# Mutating a minibinder against an Acinetobacter SseB N-terminal domain-containing protein

The target is an SseB protein N-terminal domain-containing protein from Acinetobacter: MSNPHLDALFQQAAENPENTPEFLKQLLLSDIYCLGLAQANGRIQFRMLQTEHGEQAIPFFLSSETIRADLGAGEPYMSMPARKLLEMTQGAILVLNPTSSYSKEFSADEIEFLLQAEFA

The starting binder has 79 residues: SEDYVLEFGLTDDGYLLLKAKKGDKVRYQIIKFNGKEADREYRLYKYKFDDKENRYKPVYETVIEIVNGKKKIIRRRLN

In silico complex, binder last:
């Protein structure tokens, strides 16, 4: 399902950091889209990107429409809870909406912090 | 289980500073976003197993450039 409310919250957080806690709270309660395929053994094969610093990262998106528009209608993707993605990718770098004007690189430290935090 | 209590503020550069406190333990985290003015570049690869070299090799490259808020996506086959 597309999540237009979450997209608006992300833009608001990118424009004014005081809106970031509300975006992060809602992100962690939401499903997101990542590139790749679920394998028969229950593992997920993530498609990776390289940052401009040469680091490997896992891209994810707030909507599947962005994937289809920017990466192609045939790009394999799957939906999962954002919290599950963060749990699966501890120690990695994530990039939210890498093909959009607003994006966010989540460092391994940010991922660990968010998993421990409780948003009121 | 107890979670950290969050407090937040801004850095001098305008980024979100999160402070988490649990008893005497305090952690800080700066959260940064890439806005429309932030230039950036990402490269996304597709890989194929190469029997000769016995490893996965990149065979397709997608370059995503954001410059002055404008995106450019360039796709190229490798080898």

The binder's first three strands lie against target helices bearing P21, E110 and F113. Its fourth strand pairs with the target's backbone around Q50 and E52, while its loops meet the target segment from S101 to K104.

All structures and outcomes here are model predictions, so experiments might disagree. Every mutation is in the binder, and each mutant is built from and compared with the best design so far, called the incumbent.

## I31F

With I31F, predicted binding comes out stronger than for the starting design. On strand 3, isoleucine packs only against target E110. Phenylalanine keeps that contact and reaches target L24, F113 and L114, probably filling hydrophobic space that the shorter side chain leaves open. This mutant becomes the incumbent.

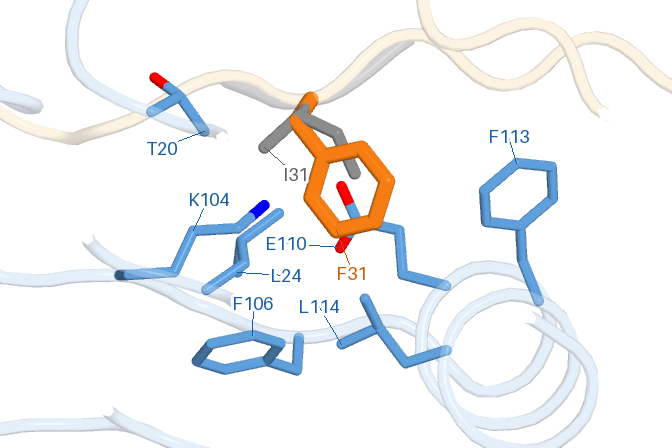
I31F near target L24, E110, F113 and L114, with the old side chain gray, the new one orange and target residues blue. These views use one predicted model apiece and draw its polar contacts as dashes; some don't hold up in repeat predictions, and the text doesn't count them.

## F31Y and Y45D

When F31Y and Y45D are modeled together, the complex is severely destabilized. No reliable binding pose emerges. Tyrosine would bring a hydroxyl toward the target's hydrophobic L24 and L114, while aspartate replaces a strand 4 ring that grazes target R47, M48 and Q50. Either could be responsible, and both are dropped.

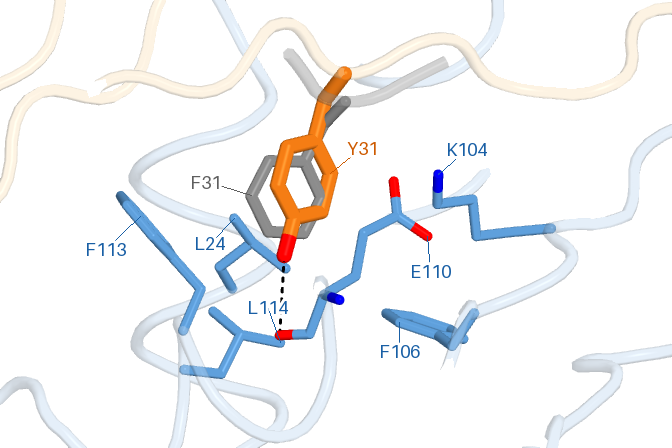
F31Y beside target L24, F113 and L114.

## A20M and I30T

Per the model, A20M with I30T moves binding upward. On strand 2, alanine touches only target F113, whereas methionine extends to Q116 and A117. Position 30 skims target E110 before and after. The added packing is the likelier explanation, though the mutations are not tested separately. Both carry forward.

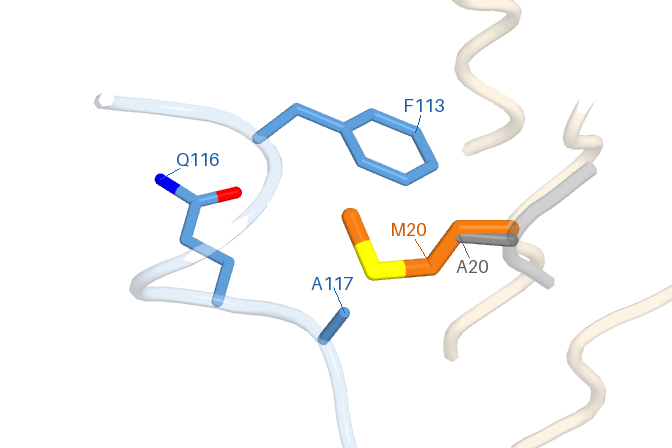
A20M beside target F113, Q116 and A117.

## K22Y

K22Y probably leaves the binder holding the target less tightly. The strand 2 lysine brushes target Q116 and E118, while tyrosine finds no lasting contact. Losing a positive charge near that glutamate may matter, but such faint contacts explain little. K22 stays.

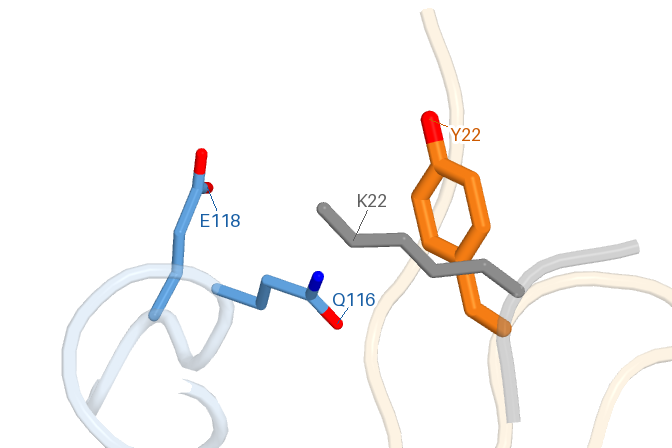
K22Y near target Q116 and E118.

## K32R and Y42I

Next come K32R and Y42I, and predicted affinity worsens sharply. The model cannot place this mutant with confidence. In the incumbent, Y42 on strand 4 packs against target L49, T51, V95, P98 and E105, and hydrogen-bonds to E105. Isoleucine has neither its reach nor its hydroxyl. K32 bonds to target K104 through the binder's backbone, which arginine shares, so suspicion falls mainly on Y42I. Neither is kept.

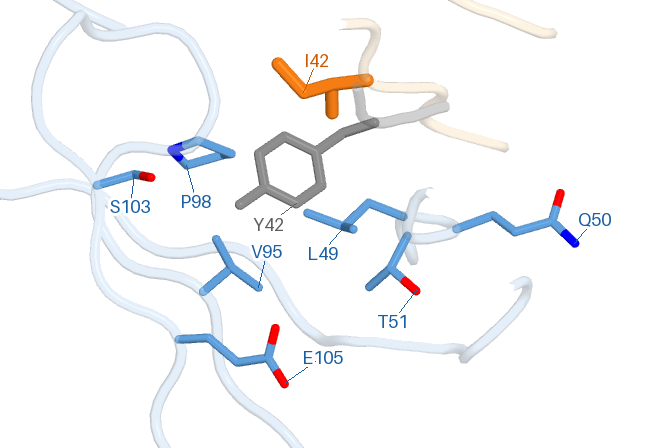
Y42I among target L49, T51, V95, P98 and E105.

## R27L

Predicted binding by the R27L mutant trails the incumbent's. Arginine on strand 3 forms a salt bridge with target E112, hydrogen-bonds to Q116 and packs against F113. Leucine only grazes the last two, suggesting that a branched hydrocarbon suits this partly polar spot poorly. The incumbent stands.

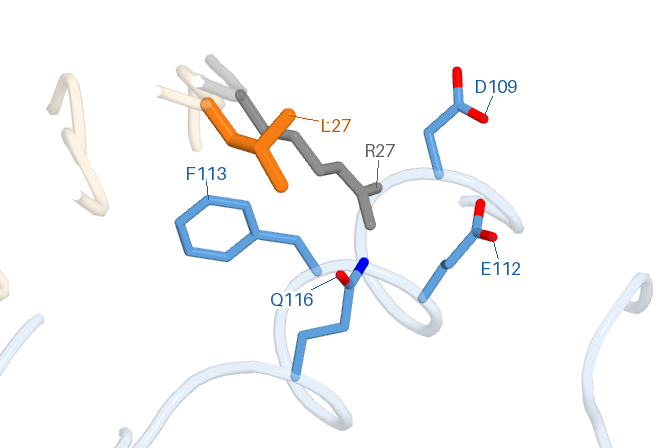
R27L near target E112, F113 and Q116.

## L16F and R27K

With L16F and R27K, computed binding is about equal to the incumbent's. On strand 2, phenylalanine adds target P17 to leucine's contacts with T20 and P21. Lysine keeps the contacts with target F113 and Q116 but loses the E112 salt bridge. The changes may offset each other or both matter little, and neither is adopted.

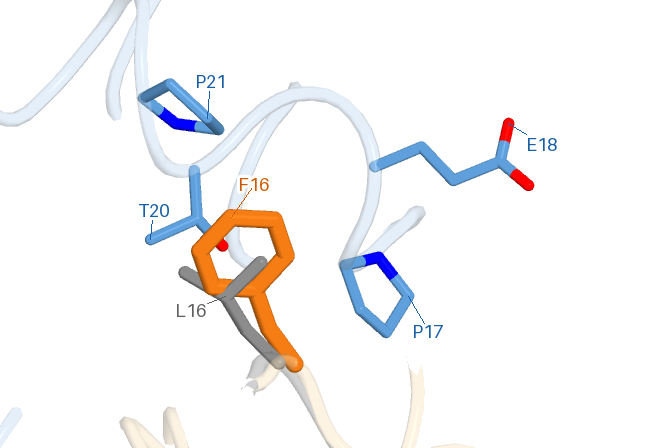
L16F beside target P17, T20 and P21.

## F8L and R75E

When F8L and R75E are modeled, the complex is destabilized. On strand 1, leucine retains target P21 and picks up E18, but loses the ring's contact with F119. On strand 6, glutamate gives up arginine's hydrogen bond to the backbone of target D70. Either loss could contribute, and the pair is discarded.

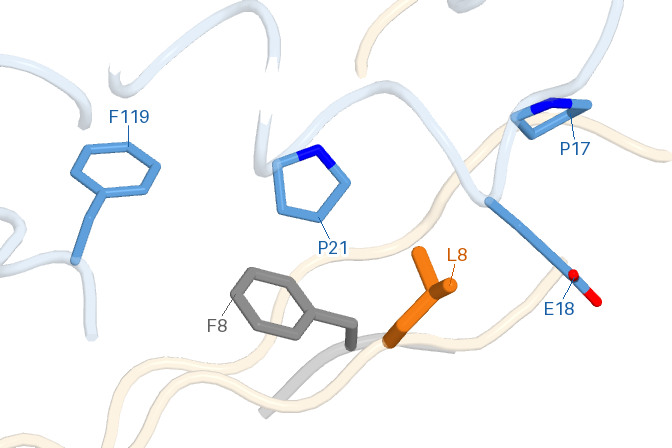
F8L near target E18, P21 and F119.

## L18M

According to the model, L18M strengthens binding. Leucine on strand 2 packs only against target F113, while methionine also reaches L24 and F119. Its longer, unbranched chain plausibly fits better among these hydrophobic side chains. This is the new incumbent.

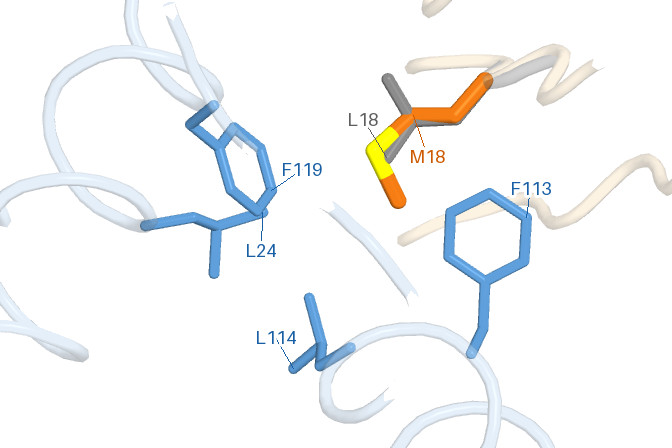
L18M among target L24, F113 and F119.

## E41I

E41I probably leaves binding about as tight as before. Both residues on strand 4 pair backbone to backbone with target E52, although isoleucine loses another hydrogen bond to that residue. Strand pairing uses main-chain atoms, which may explain the tolerance. E41 remains.

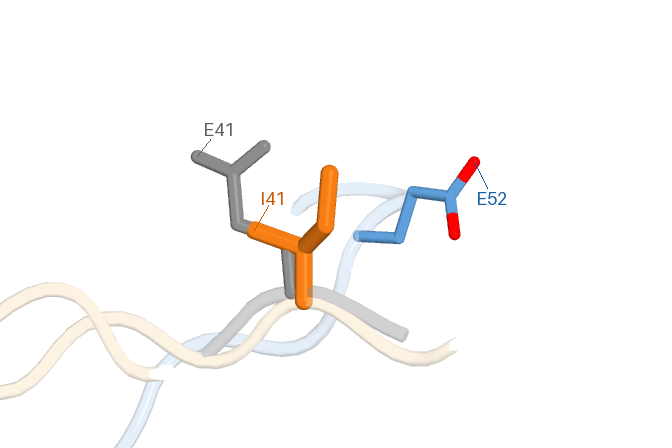
E41I beside target E52.

## R27F and N34K

For R27F with N34K, predicted affinity worsens. Phenylalanine loses arginine's bonds to target E112 and Q116 and makes only glancing contact with F113. In the loop, lysine keeps the backbone pairing with target S103 but trades asparagine's side-chain hydrogen bond there for a salt bridge with E105. A new salt bridge does not guarantee a net gain, and both mutations are dropped.

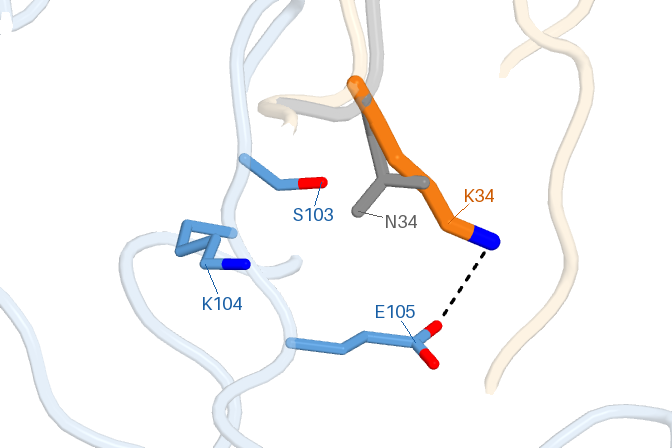
N34K near target S103 and E105.

## F8L

Predicted binding by the F8L mutant falls short of the incumbent's. Leucine again keeps target P21 and loses F119. With no accompanying mutation, the cost can now be assigned to position 8, where the broad aromatic ring seems to cover the surface better. F8 stays.

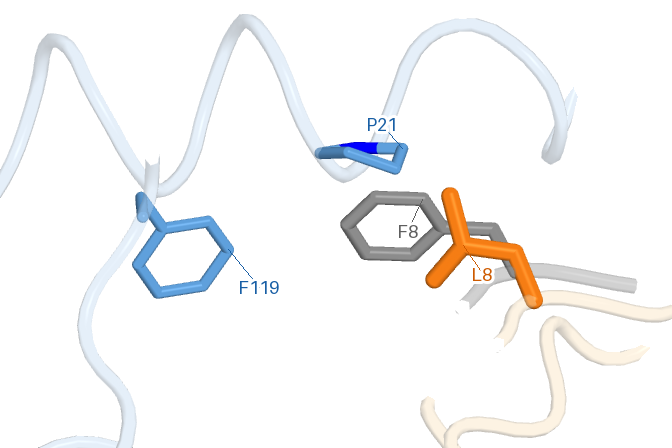
F8L near target P21 and F119.

## E2K and L16A

With E2K and L16A, predicted binding comes out stronger. In the N-terminal loop, glutamate has no persistent contact, whereas lysine brushes the oppositely charged target E118. Alanine keeps target T20 but releases P21, which binder M18 now touches. Binder F8 gains target P17 and E18, while the F8 contact with target F119 and the M18 contact with target L24 disappear. Repacking, charge or both could explain the gain, and both mutations carry forward.

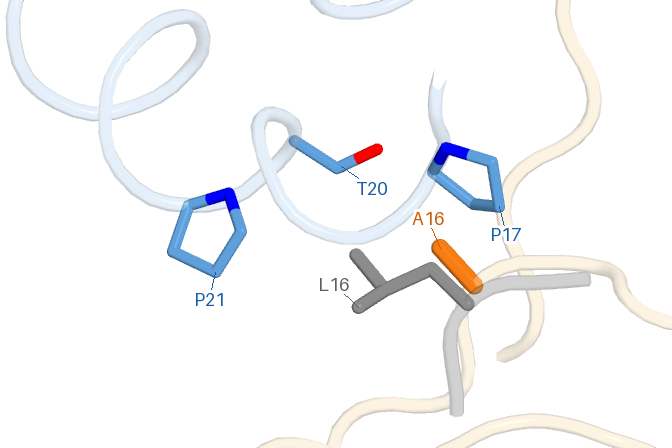
L16A near target P17, T20 and P21.

## K2L and Q29E

When K2L and Q29E are modeled, the complex loses stability. Leucine still skims target E118, but without a complementary charge. On strand 3, glutamine packs against target D109, E110 and F113; glutamate loses E110 and puts a negative charge close to D109. Both changes plausibly suit this acidic surface less well, and neither is kept.

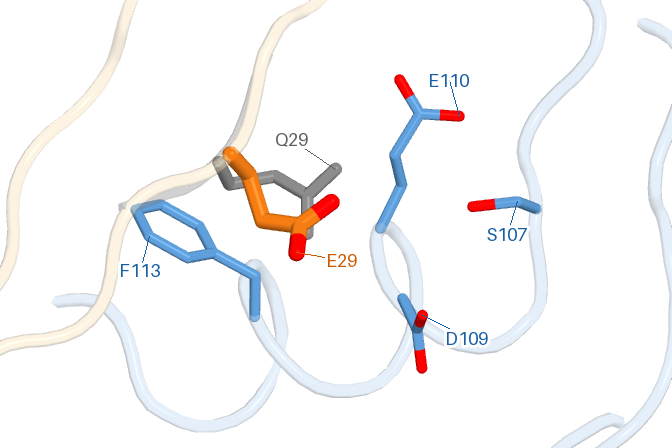
Q29E near target D109, E110 and F113.

## R27E and K71Q

Per the model, binding rises after R27E and K71Q. Glutamate keeps the packing on target F113 but loses arginine's bonds to D109, E112 and Q116. On strand 6, glutamine exchanges a salt bridge with target D70 for hydrogen bonds to D70 and the backbone of T99. Binder I66 also gains contact with target T99, and binder K22 bonds to the backbone of target Q116.

The contacts do not explain a benefit from R27E itself, and neither mutation can be credited alone. Still, the arginine is evidently dispensable in this combination. The mutant becomes the incumbent.

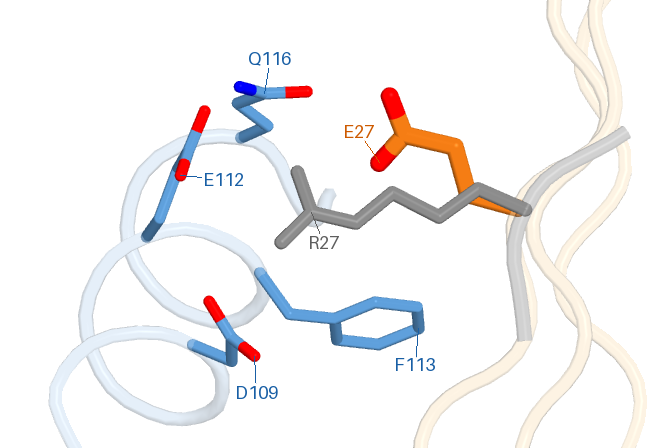
R27E near target D109, E112, F113 and Q116.

## K32Y and E41K

K32Y with E41K probably leaves the binder holding the target just as tightly. Position 32 keeps its backbone bond to target K104. Lysine at 41 removes a like-charge pairing with target E52 and bonds to it backbone to backbone, with no net benefit. As with E41I, the side chain here seems to matter little. The incumbent is unchanged.

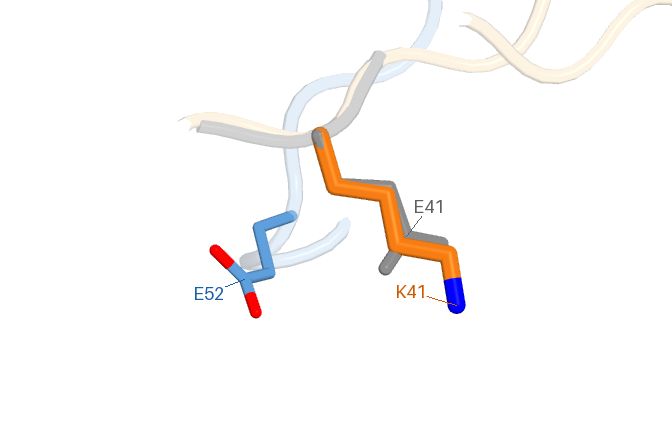
E41K beside target E52.

## F33H

For F33H, predicted affinity drops steeply. This loop phenylalanine nestles among target F10, A13, A14, T20, F23 and K104. Histidine retains only light contact with target S103 and K104. The smaller, more polar ring appears to be a poor match for this largely hydrophobic pocket, so F33 stays.

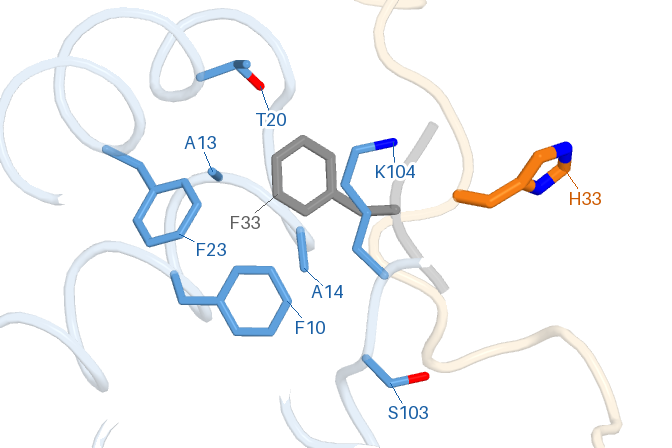
F33H near target F10, A13, A14, T20, F23 and K104.

## L6Q and F33Y

Predicted binding by the L6Q and F33Y mutant trails the incumbent's. On strand 1, glutamine loses leucine's packing on target F113 and F119, although neighboring binder V5 moves in to touch both. Tyrosine preserves most of the pocket contacts and hydrogen-bonds to target T20, but loses F23. Each mutation adds polarity at a hydrophobic site, so either may be costly. Both are discarded.

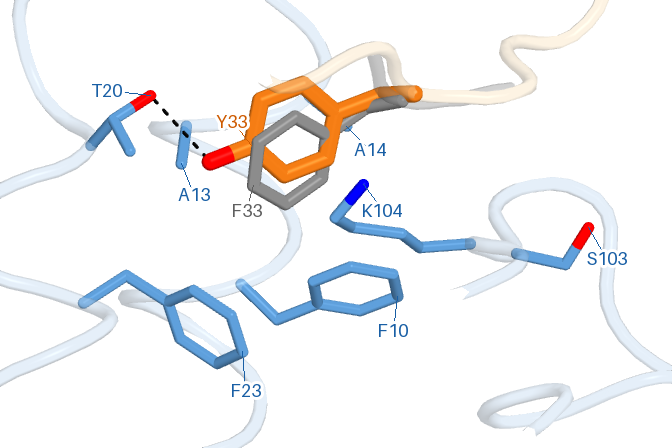
F33Y near target F10, A13, A14, T20 and F23.

## F33K and L44I

With F33K and L44I, predicted binding comes out far weaker. The model finds no dependable pose. Lysine would put a charge into the phenylalanine's pocket, while isoleucine reshapes a strand 4 side chain that packs against target L35, L49 and L71. The F33H result makes position 33 the main suspect, without clearing L44I. Neither is kept.

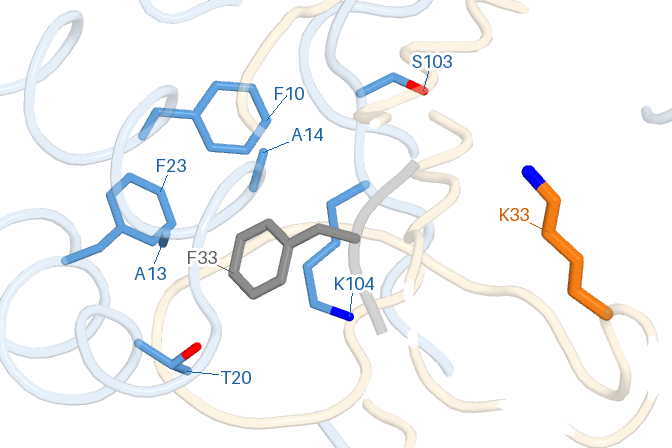
F33K, laid onto the incumbent's pose, near target F10, A13, A14, T20 and F23.

## The resulting design

The best design overall carries E2K, L16A, L18M, A20M, R27E, I30T, I31F and K71Q. It is predicted to bind far better than the starting design, with a confidently modeled interface.

Its sequence is: SKDYVLEFGLTDDGYALMKMKKGDKVEYQTFKFNGKEADREYRLYKYKFDDKENRYKPVYETVIEIVNGKQKIIRRRLN

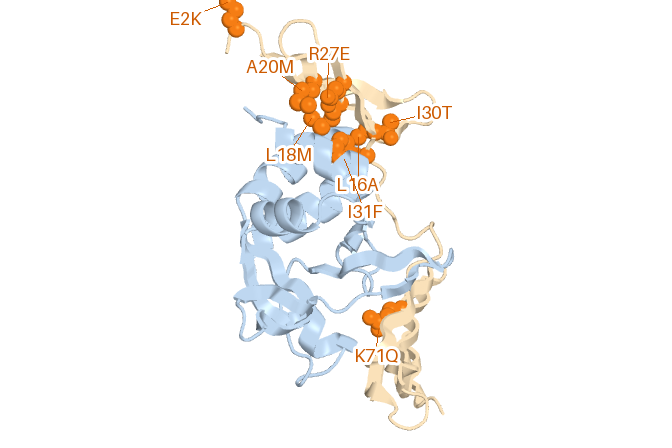
The whole final complex, with the target pale blue, the binder pale orange and side chains that differ from the start shown as orange spheres.

## What this target wants from a binder

The predictions favor generous hydrophobic packing around target L24, F113, L114 and F119. Binder F31 and M18 each help individually, and M20 belongs to a favorable pair. Nearby, they favor an aromatic ring at binder position 8 against target P21, while position 16 can be small.

They also favor phenylalanine at binder position 33, in the pocket lined by target F10, A13, A14 and F23. Binder Y42 and L44 appear to anchor the paired strand with a hydrogen-bonding aromatic and an aliphatic side chain, although neither is tested alone. Positions 32 and 41 work largely through the backbone and allow some variety.

Among the polar contacts, the favored design has lysine at binder positions 2 and 22 near the target's C-terminal end, and neutral glutamine at 29 and 71 beside acidic target residues. Position 27 accommodates charged side chains of either sign in the combinations tried, while mutants with leucine or phenylalanine there fare worse.

The predictions argue against polar or charged replacements for F33, against shrinking F8 and, less certainly, against losing the Y42 ring or placing an acid at binder position 29 next to target D109.